# Side-chain replacements in a nanobody against a MIP18 family-like protein

The starting design was a 118-residue nanobody (VHH), modelled against a MIP18 family-like domain-containing protein from Candidatus Bathyarchaeota.

Target sequence: MPAVPSELGELEKAVREAVGKLLDPETGLTFEEMGIIKDVKVQGRSVEVVYRPTSPFCPIALRLGLDIRRAVEAIEGVESVKVVCVEHMMADAINRVVNKERKGKR

Starting binder sequence: QVQLQESGGGLVQAGGSLRLSCAASGYTSGILPMGWYRQAPGKEREFVAAISTGGRTYYADSVKGRFTISRDNAKNTVYLQMNSLKPEDTAVYYCAAFDEDDLLSYYWGQGTQVTVSS

This is the structural model for those sequences.
């Protein structure tokens, strides 16, 4: 039975592990192996993850960000998630889309 | 649907040059950000060069100074001038484009073979 990650250090570790295990669909390597995850910041129950696609023209850059958001949102105790794409030619547009709230969320 | 057609590939000796073209056609509301990837046998597809709608260019470190990307918006065509070619540049070169209205949609060409002999 996993403990609820109520402590800041345990939540950050859970987030890093969850996003680091995600797989790039084109390479089959983990995000950790590819160096995609640049930073994780936890403040209370709010999480920010900074990621860098493998190239400035990466065609799956938005999908990578959406996968990160979904993985962090699935962690018990997380109330809000911000995902930040860096070093991509479309980063500003990606950041607007990847952080858009879903309709029907309470 | 946007369709991308590459041309200009072929066989060239090391030190030589080739110019690839990628013509975009089909339904589109404007000019697209476009670029090139390449894939050698047994290797992962890798980024080569890209150009924004405003003309800003991006290059992989391995091709900087040798390759130049440009665009002709009147022809909806992007070019990759490849100079000082090396055997390591041998690959299938793929054109790609983003749909600026839907960042989850991207388009690939069918690829053009570039072979650099030593």
């Amino acid at each position: 039975m996993p403990a609820v990650p109520s402590e800041l250090g345990e939540l950050e570790k859970a987030v890093r592990e969850a996003v680091g295990k995600l797989l790039d669909p084109e390479t089959g390597l983990t995000f950790e192996e590819m160096g995609i995850i640049k930073d994780v910041k936890v403040q209370g129950r709010s999480v920010e993850v900074v990621y860098r696609p493998t190239s400035p023209f990466c065609p799956i850059a938005l999908r990578l960000g959406l996968d990160i958001r979904r993985a962090v949102e699935a962690i018990e105790g997380v109330e809000s998630v911000k995902v930040v794409c860096v070093e991509h030619m479309m980063a500003d547009a990606i950041n607007r889309v990847v952080n858009k709230e879903r309709k029907g969320k309470r | 649907q946007v369709q991308l057609q590459e041309s200009g590939g072929g066989l060239v000796q090391a030190g030589g040059s080739l110019r690839l073209s990628c013509a975009a056609s089909g339904y589109t509301s404007g000019i697209l950000p476009m670029g090139w990837y390449r894939q050698a046998p047994g290797k992962e597809r890798e980024f080569v060069a890209a150009i924004s709608t405003g003309g800003r260019t991006y290059y992989a470190d391995s091709v900087k100074g040798r390759f130049t990307i440009s665009r002709d918006n009147a022809k909806n065509t992007v070019y990759l001038q490849m100079n000082s070619l090396k055997p390591e540049d041998t690959a299938v070169y793929y054109c790609a484009a983003f749909d600026e209205d839907d960042l989850l949609s991207y388009y690939w060409g069918q690829g053009t073979q570039v072979t650099v002999s030593s």

The binder sat across the target's Ser55–Pro59 loop. Its framework Tyr37 hydrogen-bonded to target Ser55 and the Phe57 backbone, with binder Phe47 packed alongside. CDR1 and CDR2 reached target Met89, while CDR3 extended over target Pro59 and Met90 to the helical Leu62, Ala93 and Ile94. Numbering is sequential along each chain and follows no antibody scheme.

All structures and effects were computed, not measured experimentally. Each trial was compared with the baseline, the best design up to that point.

## 1. p.Pro33Ile + p.Ala96Leu

Binder Pro33 (CDR1) lay against target Met89 and Met90, and Ala96 (CDR3) against target Phe57. The predicted binding call was a gain, and the pair entered the baseline. Ile33 added target Phe57 to its contacts and Leu96 added Pro59. Larger aliphatic side chains probably covered this hydrophobic loop better, though their contributions were not separated.

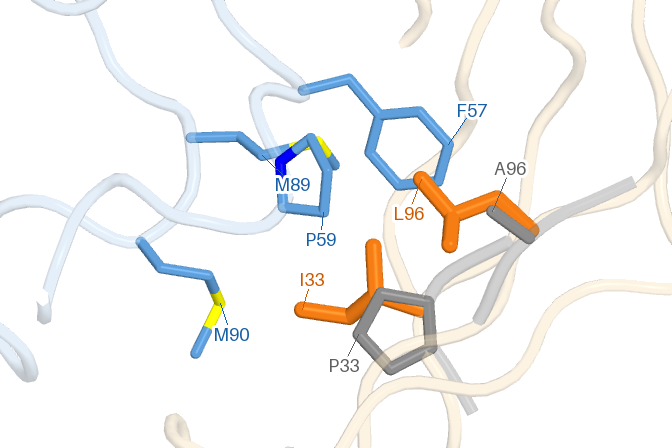
Replacements p.Pro33Ile + p.Ala96Leu beside target Phe57, Pro59, Met89 and Met90, with old side chains gray, new ones orange and target residues blue. Here and below, any dashes link polar atoms that lie close in one sampled model; the text follows the consensus of the predictions, so the two can differ.

## 2. p.Phe98Leu + p.Leu103Ile

In CDR3, Phe98 touched target Phe57, Pro59, His88 and Met90, and Leu103 touched target Leu62, Met90, Ala93 and Ile94. The variant's modelled hold was much weaker. Leu98 kept only Met90, Ile103 kept Leu62 and Ala93, and binder Tyr37 lost its backbone hydrogen bond. Both replacements were hydrophobic, so shape was the likely problem.

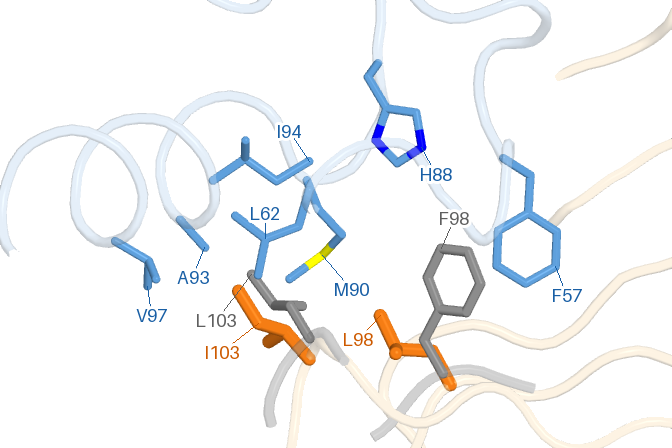
Replacements p.Phe98Leu + p.Leu103Ile with target Phe57, Leu62, Met90 and Ile94.

## 3. p.Gly35Trp + p.Glu100Val

Binder Gly35 (CDR1) grazed target Phe57, and Glu100 (CDR3) rested on target Met90. Introduced into the baseline, the pair produced a large predicted loss in binding. The variant could not be placed reliably on the target. Tryptophan may not have fitted the space left by glycine, but Val100 could also have contributed.

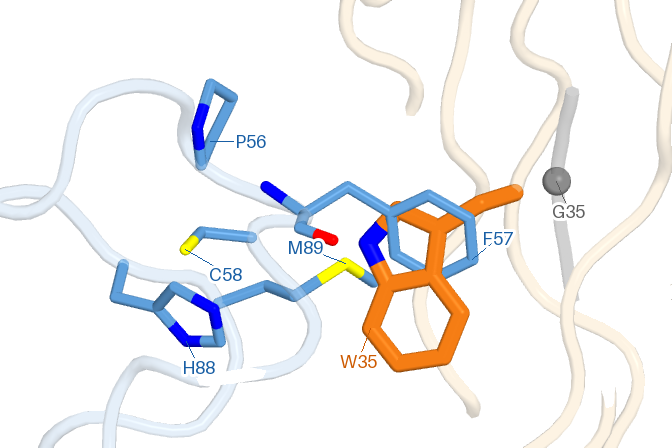
Replacement p.Gly35Trp, overlaid on the baseline pose near target Pro56, Phe57 and Met89.

## 4. p.Leu103Asn + p.Tyr106Asp

Binder Leu103 covered the patch around target Ile94, and Tyr106 (CDR3) lay on target Pro59. The computed call was a large loss. Asn103 traded its packing for a hydrogen bond to target Lys100, and Asp106 found no stable partner. Small polar groups were probably poor cover for these nonpolar surfaces.

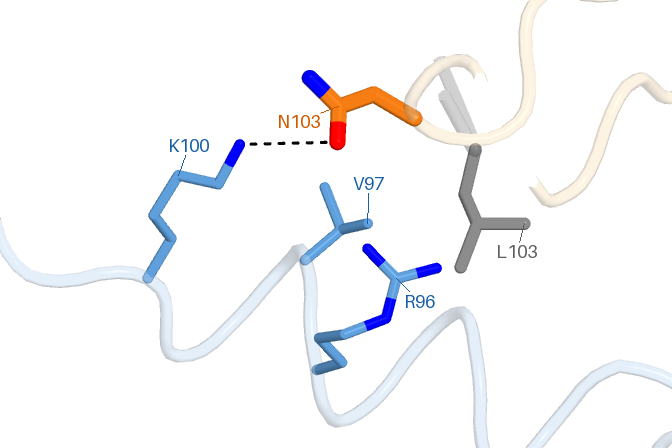
Replacement p.Leu103Asn near target Arg96, Val97 and Lys100, with the old binder overlaid on the new pose.

## 5. p.Tyr106Ala

Binder Tyr106 rested on target Pro59. With alanine there, the predicted hold was weaker. Ala106 hardly reached the proline, and binder Tyr37 picked up Pro59 but lost its backbone hydrogen bond. A methyl group apparently could not replace the ring.

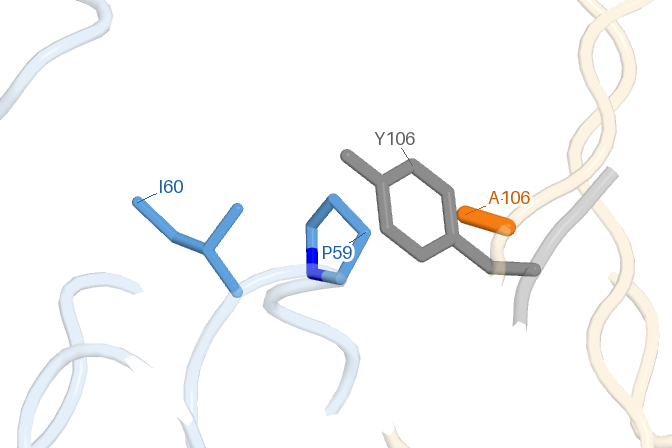
Replacement p.Tyr106Ala beside target Pro59 and Ile60.

## 6. p.Tyr106Ile

The same binder tyrosine, on target Pro59, became isoleucine. This produced a loss in modelled binding. Ile106 still packed against Pro59, so the contacts alone did not explain the result. Aromatic faces stack well on proline, which a branched chain may not have matched.

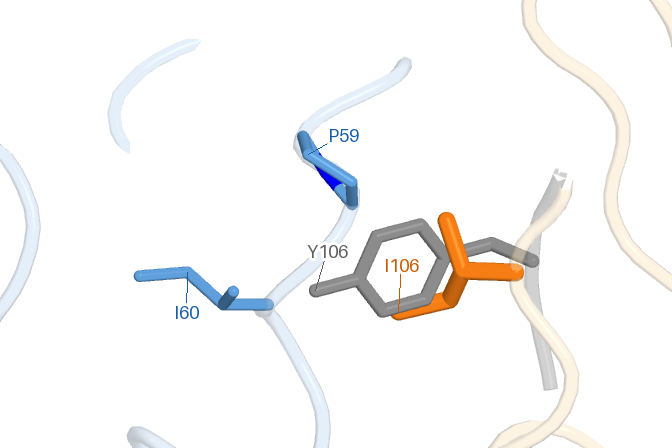
Replacement p.Tyr106Ile beside target Pro59 and Ile60.

## 7. p.Leu96Ala + p.Tyr106Ser

Binder Leu96 spanned target Phe57 and Pro59, and Tyr106 shared that proline. The predicted call was a loss. Ala96 retained only Phe57, and Ser106 scarcely met Pro59. New contacts, from binder Phe98 to target Cys58 and binder Trp108 to target Pro59, apparently did not compensate.

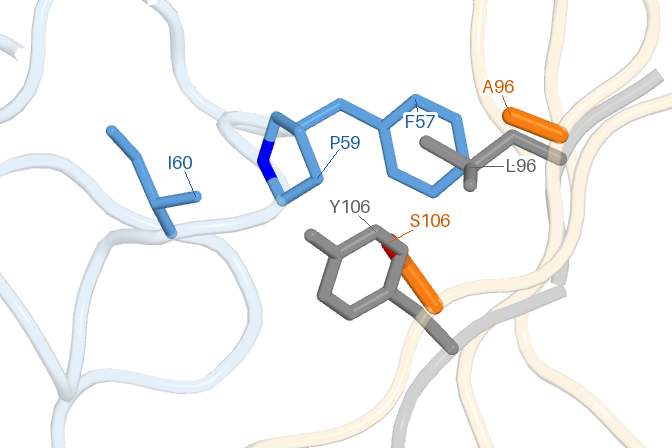
Replacements p.Leu96Ala + p.Tyr106Ser with target Phe57, Pro59 and Ile60.

## 8. p.Ile33Asn + p.Phe98Ile

Binder Ile33 touched target Phe57, Met89 and Met90, while Phe98 touched target Phe57, Pro59, His88 and Met90. The variant's computed hold was stronger, and both replacements joined the baseline. Asn33 kept the same partners, and Ile98 gave up only His88, leaving the improvement unexplained by contacts. Unlike leucine in trial 2, isoleucine at 98 still reached Phe57 and Pro59, although the accompanying replacements differed.

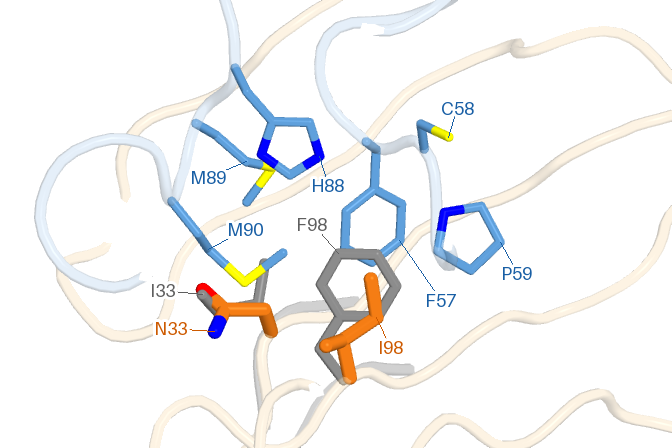
Replacements p.Ile33Asn + p.Phe98Ile among target Phe57, Pro59, His88, Met89 and Met90.

## 9. p.Leu103Tyr

Binder Leu103 contacted target Leu62, Met90, Ala93 and Ile94. Introduced into the baseline, tyrosine produced a predicted gain in binding and was kept. Tyr103 lay on target Val97 instead. Binder Glu100 gained target Met90 and Ala93, and binder Leu104 exchanged target Leu62 for Ile94. The benefit probably came from CDR3 resettling along the helix.

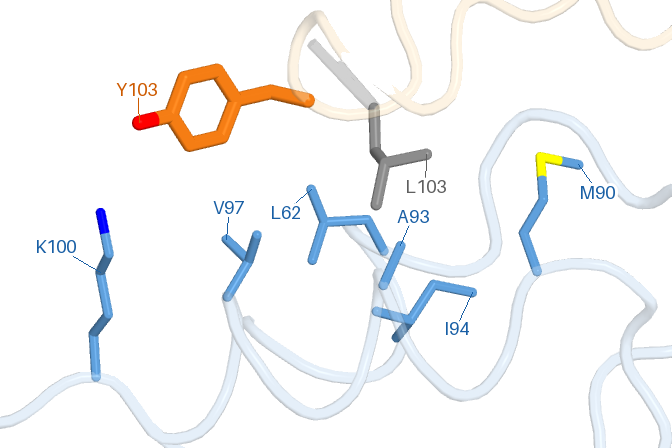
Replacement p.Leu103Tyr with target Leu62, Ala93, Ile94 and Val97.

## 10. p.Gly35Met + p.Ile51Val

Binder Gly35 just brushed target Phe57, as Ile51 (CDR2) did target Met89. The modelled call was a large loss. Met35 packed on Met89, Val51 had no lasting contact, and the binder shifted. Its Glu100 gained a salt bridge to target Arg96, but its Tyr37 and Phe47 lost target Ser55. Together with trial 3, this suggested little room at position 35, though neither trial isolated it.

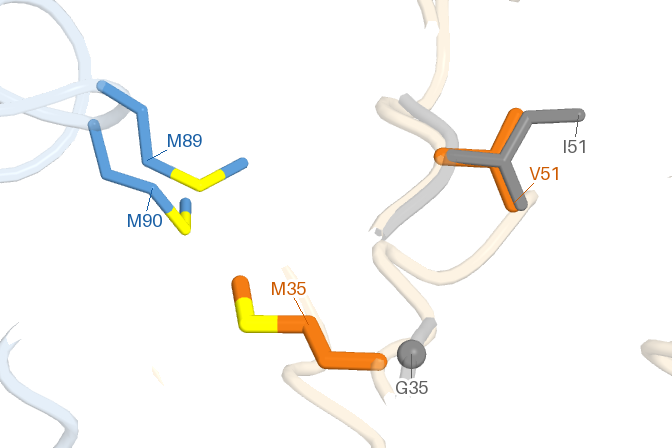
Replacements p.Gly35Met + p.Ile51Val near target Met89 and Met90, with the old binder overlaid on the new pose.

## 11. p.Tyr58Met + p.Tyr106His

Binder Tyr58 (CDR2) lay against target Pro56 and Met89, and Tyr106 against target Pro59 and, by now, Ile60. The predicted hold was essentially unchanged, and the baseline stayed. Met58 preserved the packing, His106 kept Pro59, and binder Arg56 gained a hydrogen bond to the target Met89 backbone. Histidine's ring may have stood in for tyrosine's, or opposing effects may have cancelled.

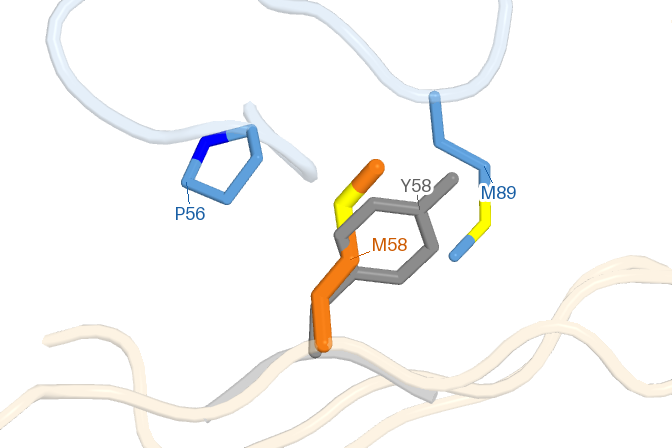
Replacement p.Tyr58Met beside target Pro56 and Met89.

## 12. p.Ile98Phe + p.Tyr106Asp

Binder Ile98 touched target Phe57, Pro59 and Met90, and Tyr106 touched target Pro59 and Ile60. The pair produced a large loss in computed binding. Phe98 lacked the Met90 contact and Asp106 lacked Ile60, while binder Asn33 also lost target Met90. Looser packing and a charge against proline were both plausible causes.

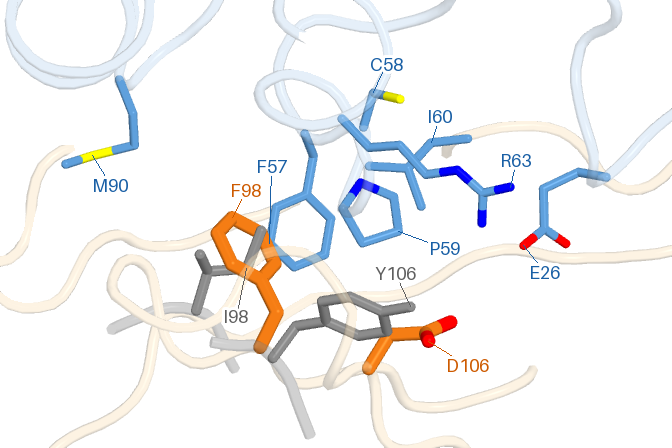
Replacements p.Ile98Phe + p.Tyr106Asp with target Phe57, Pro59, Ile60 and Met90.

## 13. p.Asn33Ala + p.Leu96Ala

Binder Asn33 rested on target Met89 and Met90, and Leu96 on target Phe57 and Pro59. The predicted call was a large loss. Ala33 kept only Met89 and Ala96 only Phe57, while binder Ile98 lost target Pro59 and binder Glu100 lost target Met90 and Ala93. The truncations probably left the centre of the interface underfilled.

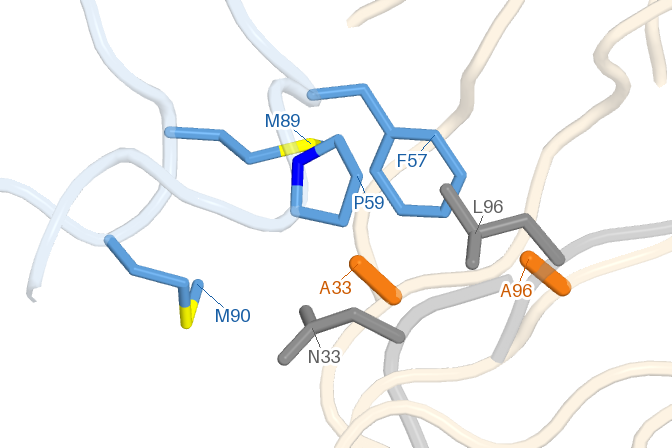
Replacements p.Asn33Ala + p.Leu96Ala with target Phe57, Pro59, Met89 and Met90.

## 14. p.Ala50Thr + p.Tyr58Phe

In CDR2, Ala50 sat against target Phe57 and Met89, and Tyr58 against target Pro56 and Met89. The variant's modelled hold was much weaker, and no dependable pose emerged. Because Met58 had also lacked a hydroxyl and was tolerated in trial 11, crowding by branched Thr50 seemed the likelier cause, though it was not tested alone.

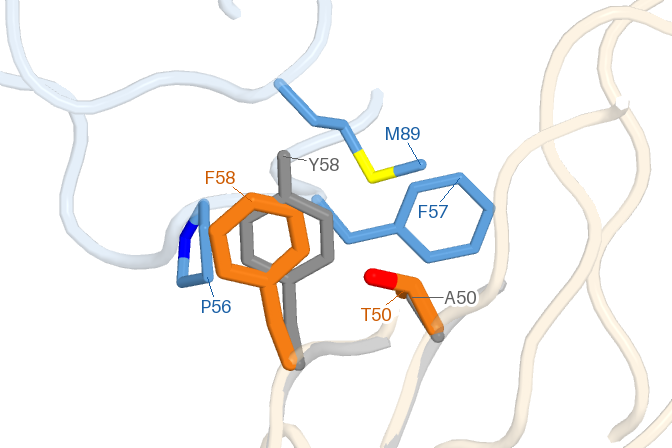
Replacements p.Ala50Thr + p.Tyr58Phe, overlaid on the baseline pose near target Pro56, Phe57 and Met89.

## 15. p.Leu104Gln

Binder Leu104 (CDR3) packed against target Met90 and Ile94. Introduced into the baseline, glutamine produced a large predicted loss in binding. Gln104 only skimmed target Leu62, and binder Glu100 lost target Ala93. The polar amide probably could not replace leucine as an anchor on this hydrophobic patch.

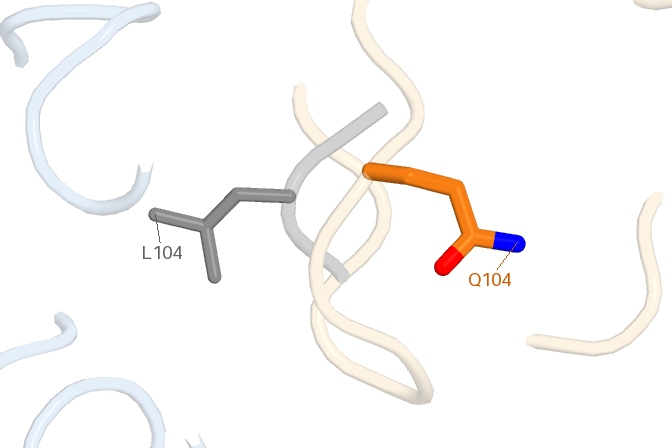
Replacement p.Leu104Gln, with the old binder overlaid on the new pose and no target residue near enough to draw.

## 16. p.Leu96Ile + p.Tyr103Phe

Binder Leu96 bridged target Phe57 and Pro59, and Tyr103 lay on target Val97. The computed call was a loss. Ile96 no longer reached Pro59, and Phe103 left Val97, making only marginal contact with target Leu62. Either the altered branching or the missing hydroxyl could have been responsible.

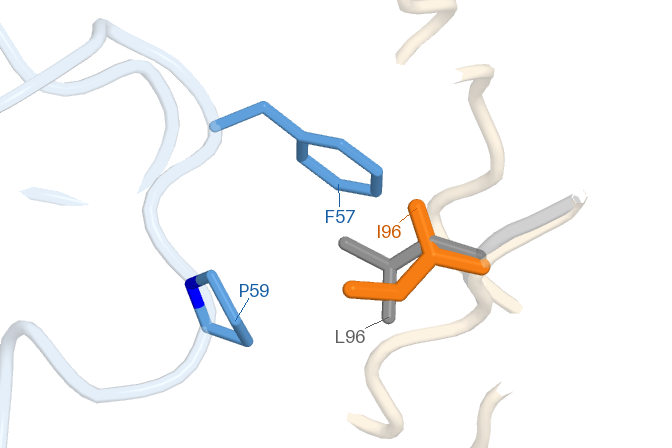
Replacement p.Leu96Ile beside target Phe57 and Pro59.

## The final design

The best design came from trial 9 and carried p.Pro33Asn + p.Ala96Leu + p.Phe98Ile + p.Leu103Tyr. It was predicted to bind far better than the starting design, with a confidently modelled interface.

Final binder sequence: QVQLQESGGGLVQAGGSLRLSCAASGYTSGILNMGWYRQAPGKEREFVAAISTGGRTYYADSVKGRFTISRDNAKNTVYLQMNSLKPEDTAVYYCLAIDEDDYLSYYWGQGTQVTVSS

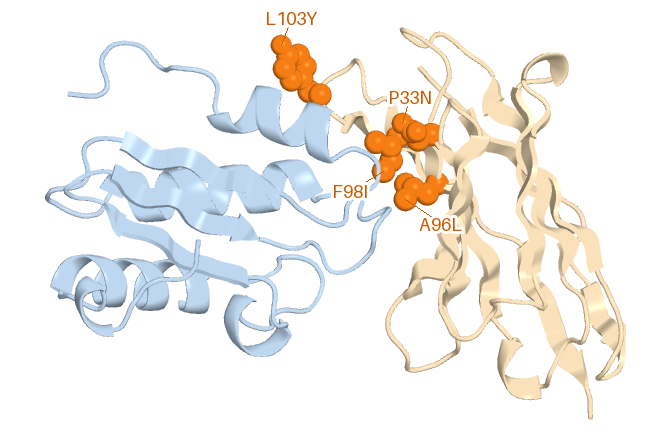
The final complex, with the target pale blue, the binder pale orange and side chains that differ from the start as orange spheres.

## What the predictions favored

The predictions favored close, largely nonpolar packing around target Phe57, Pro59, Met89 and Met90. Binder Leu96 and Ile98 covered Phe57 and Pro59, Asn33 met the methionines, and Tyr37, Phe47 and Tyr58 held the Ser55–Phe57 stretch. Single replacements gave the clearest evidence: tyrosine over leucine at binder 103, leucine over glutamine at 104, and tyrosine over alanine or isoleucine at 106.

The predictions argued against a polar side chain at binder 104 and against losing the ring at 106. From paired replacements, and so less certainly, they also disfavored enlarging binder Gly35 or Ala50 and shortening Asn33 or Leu96. A new hydrogen bond or salt bridge did not rescue variants that had lost packing elsewhere.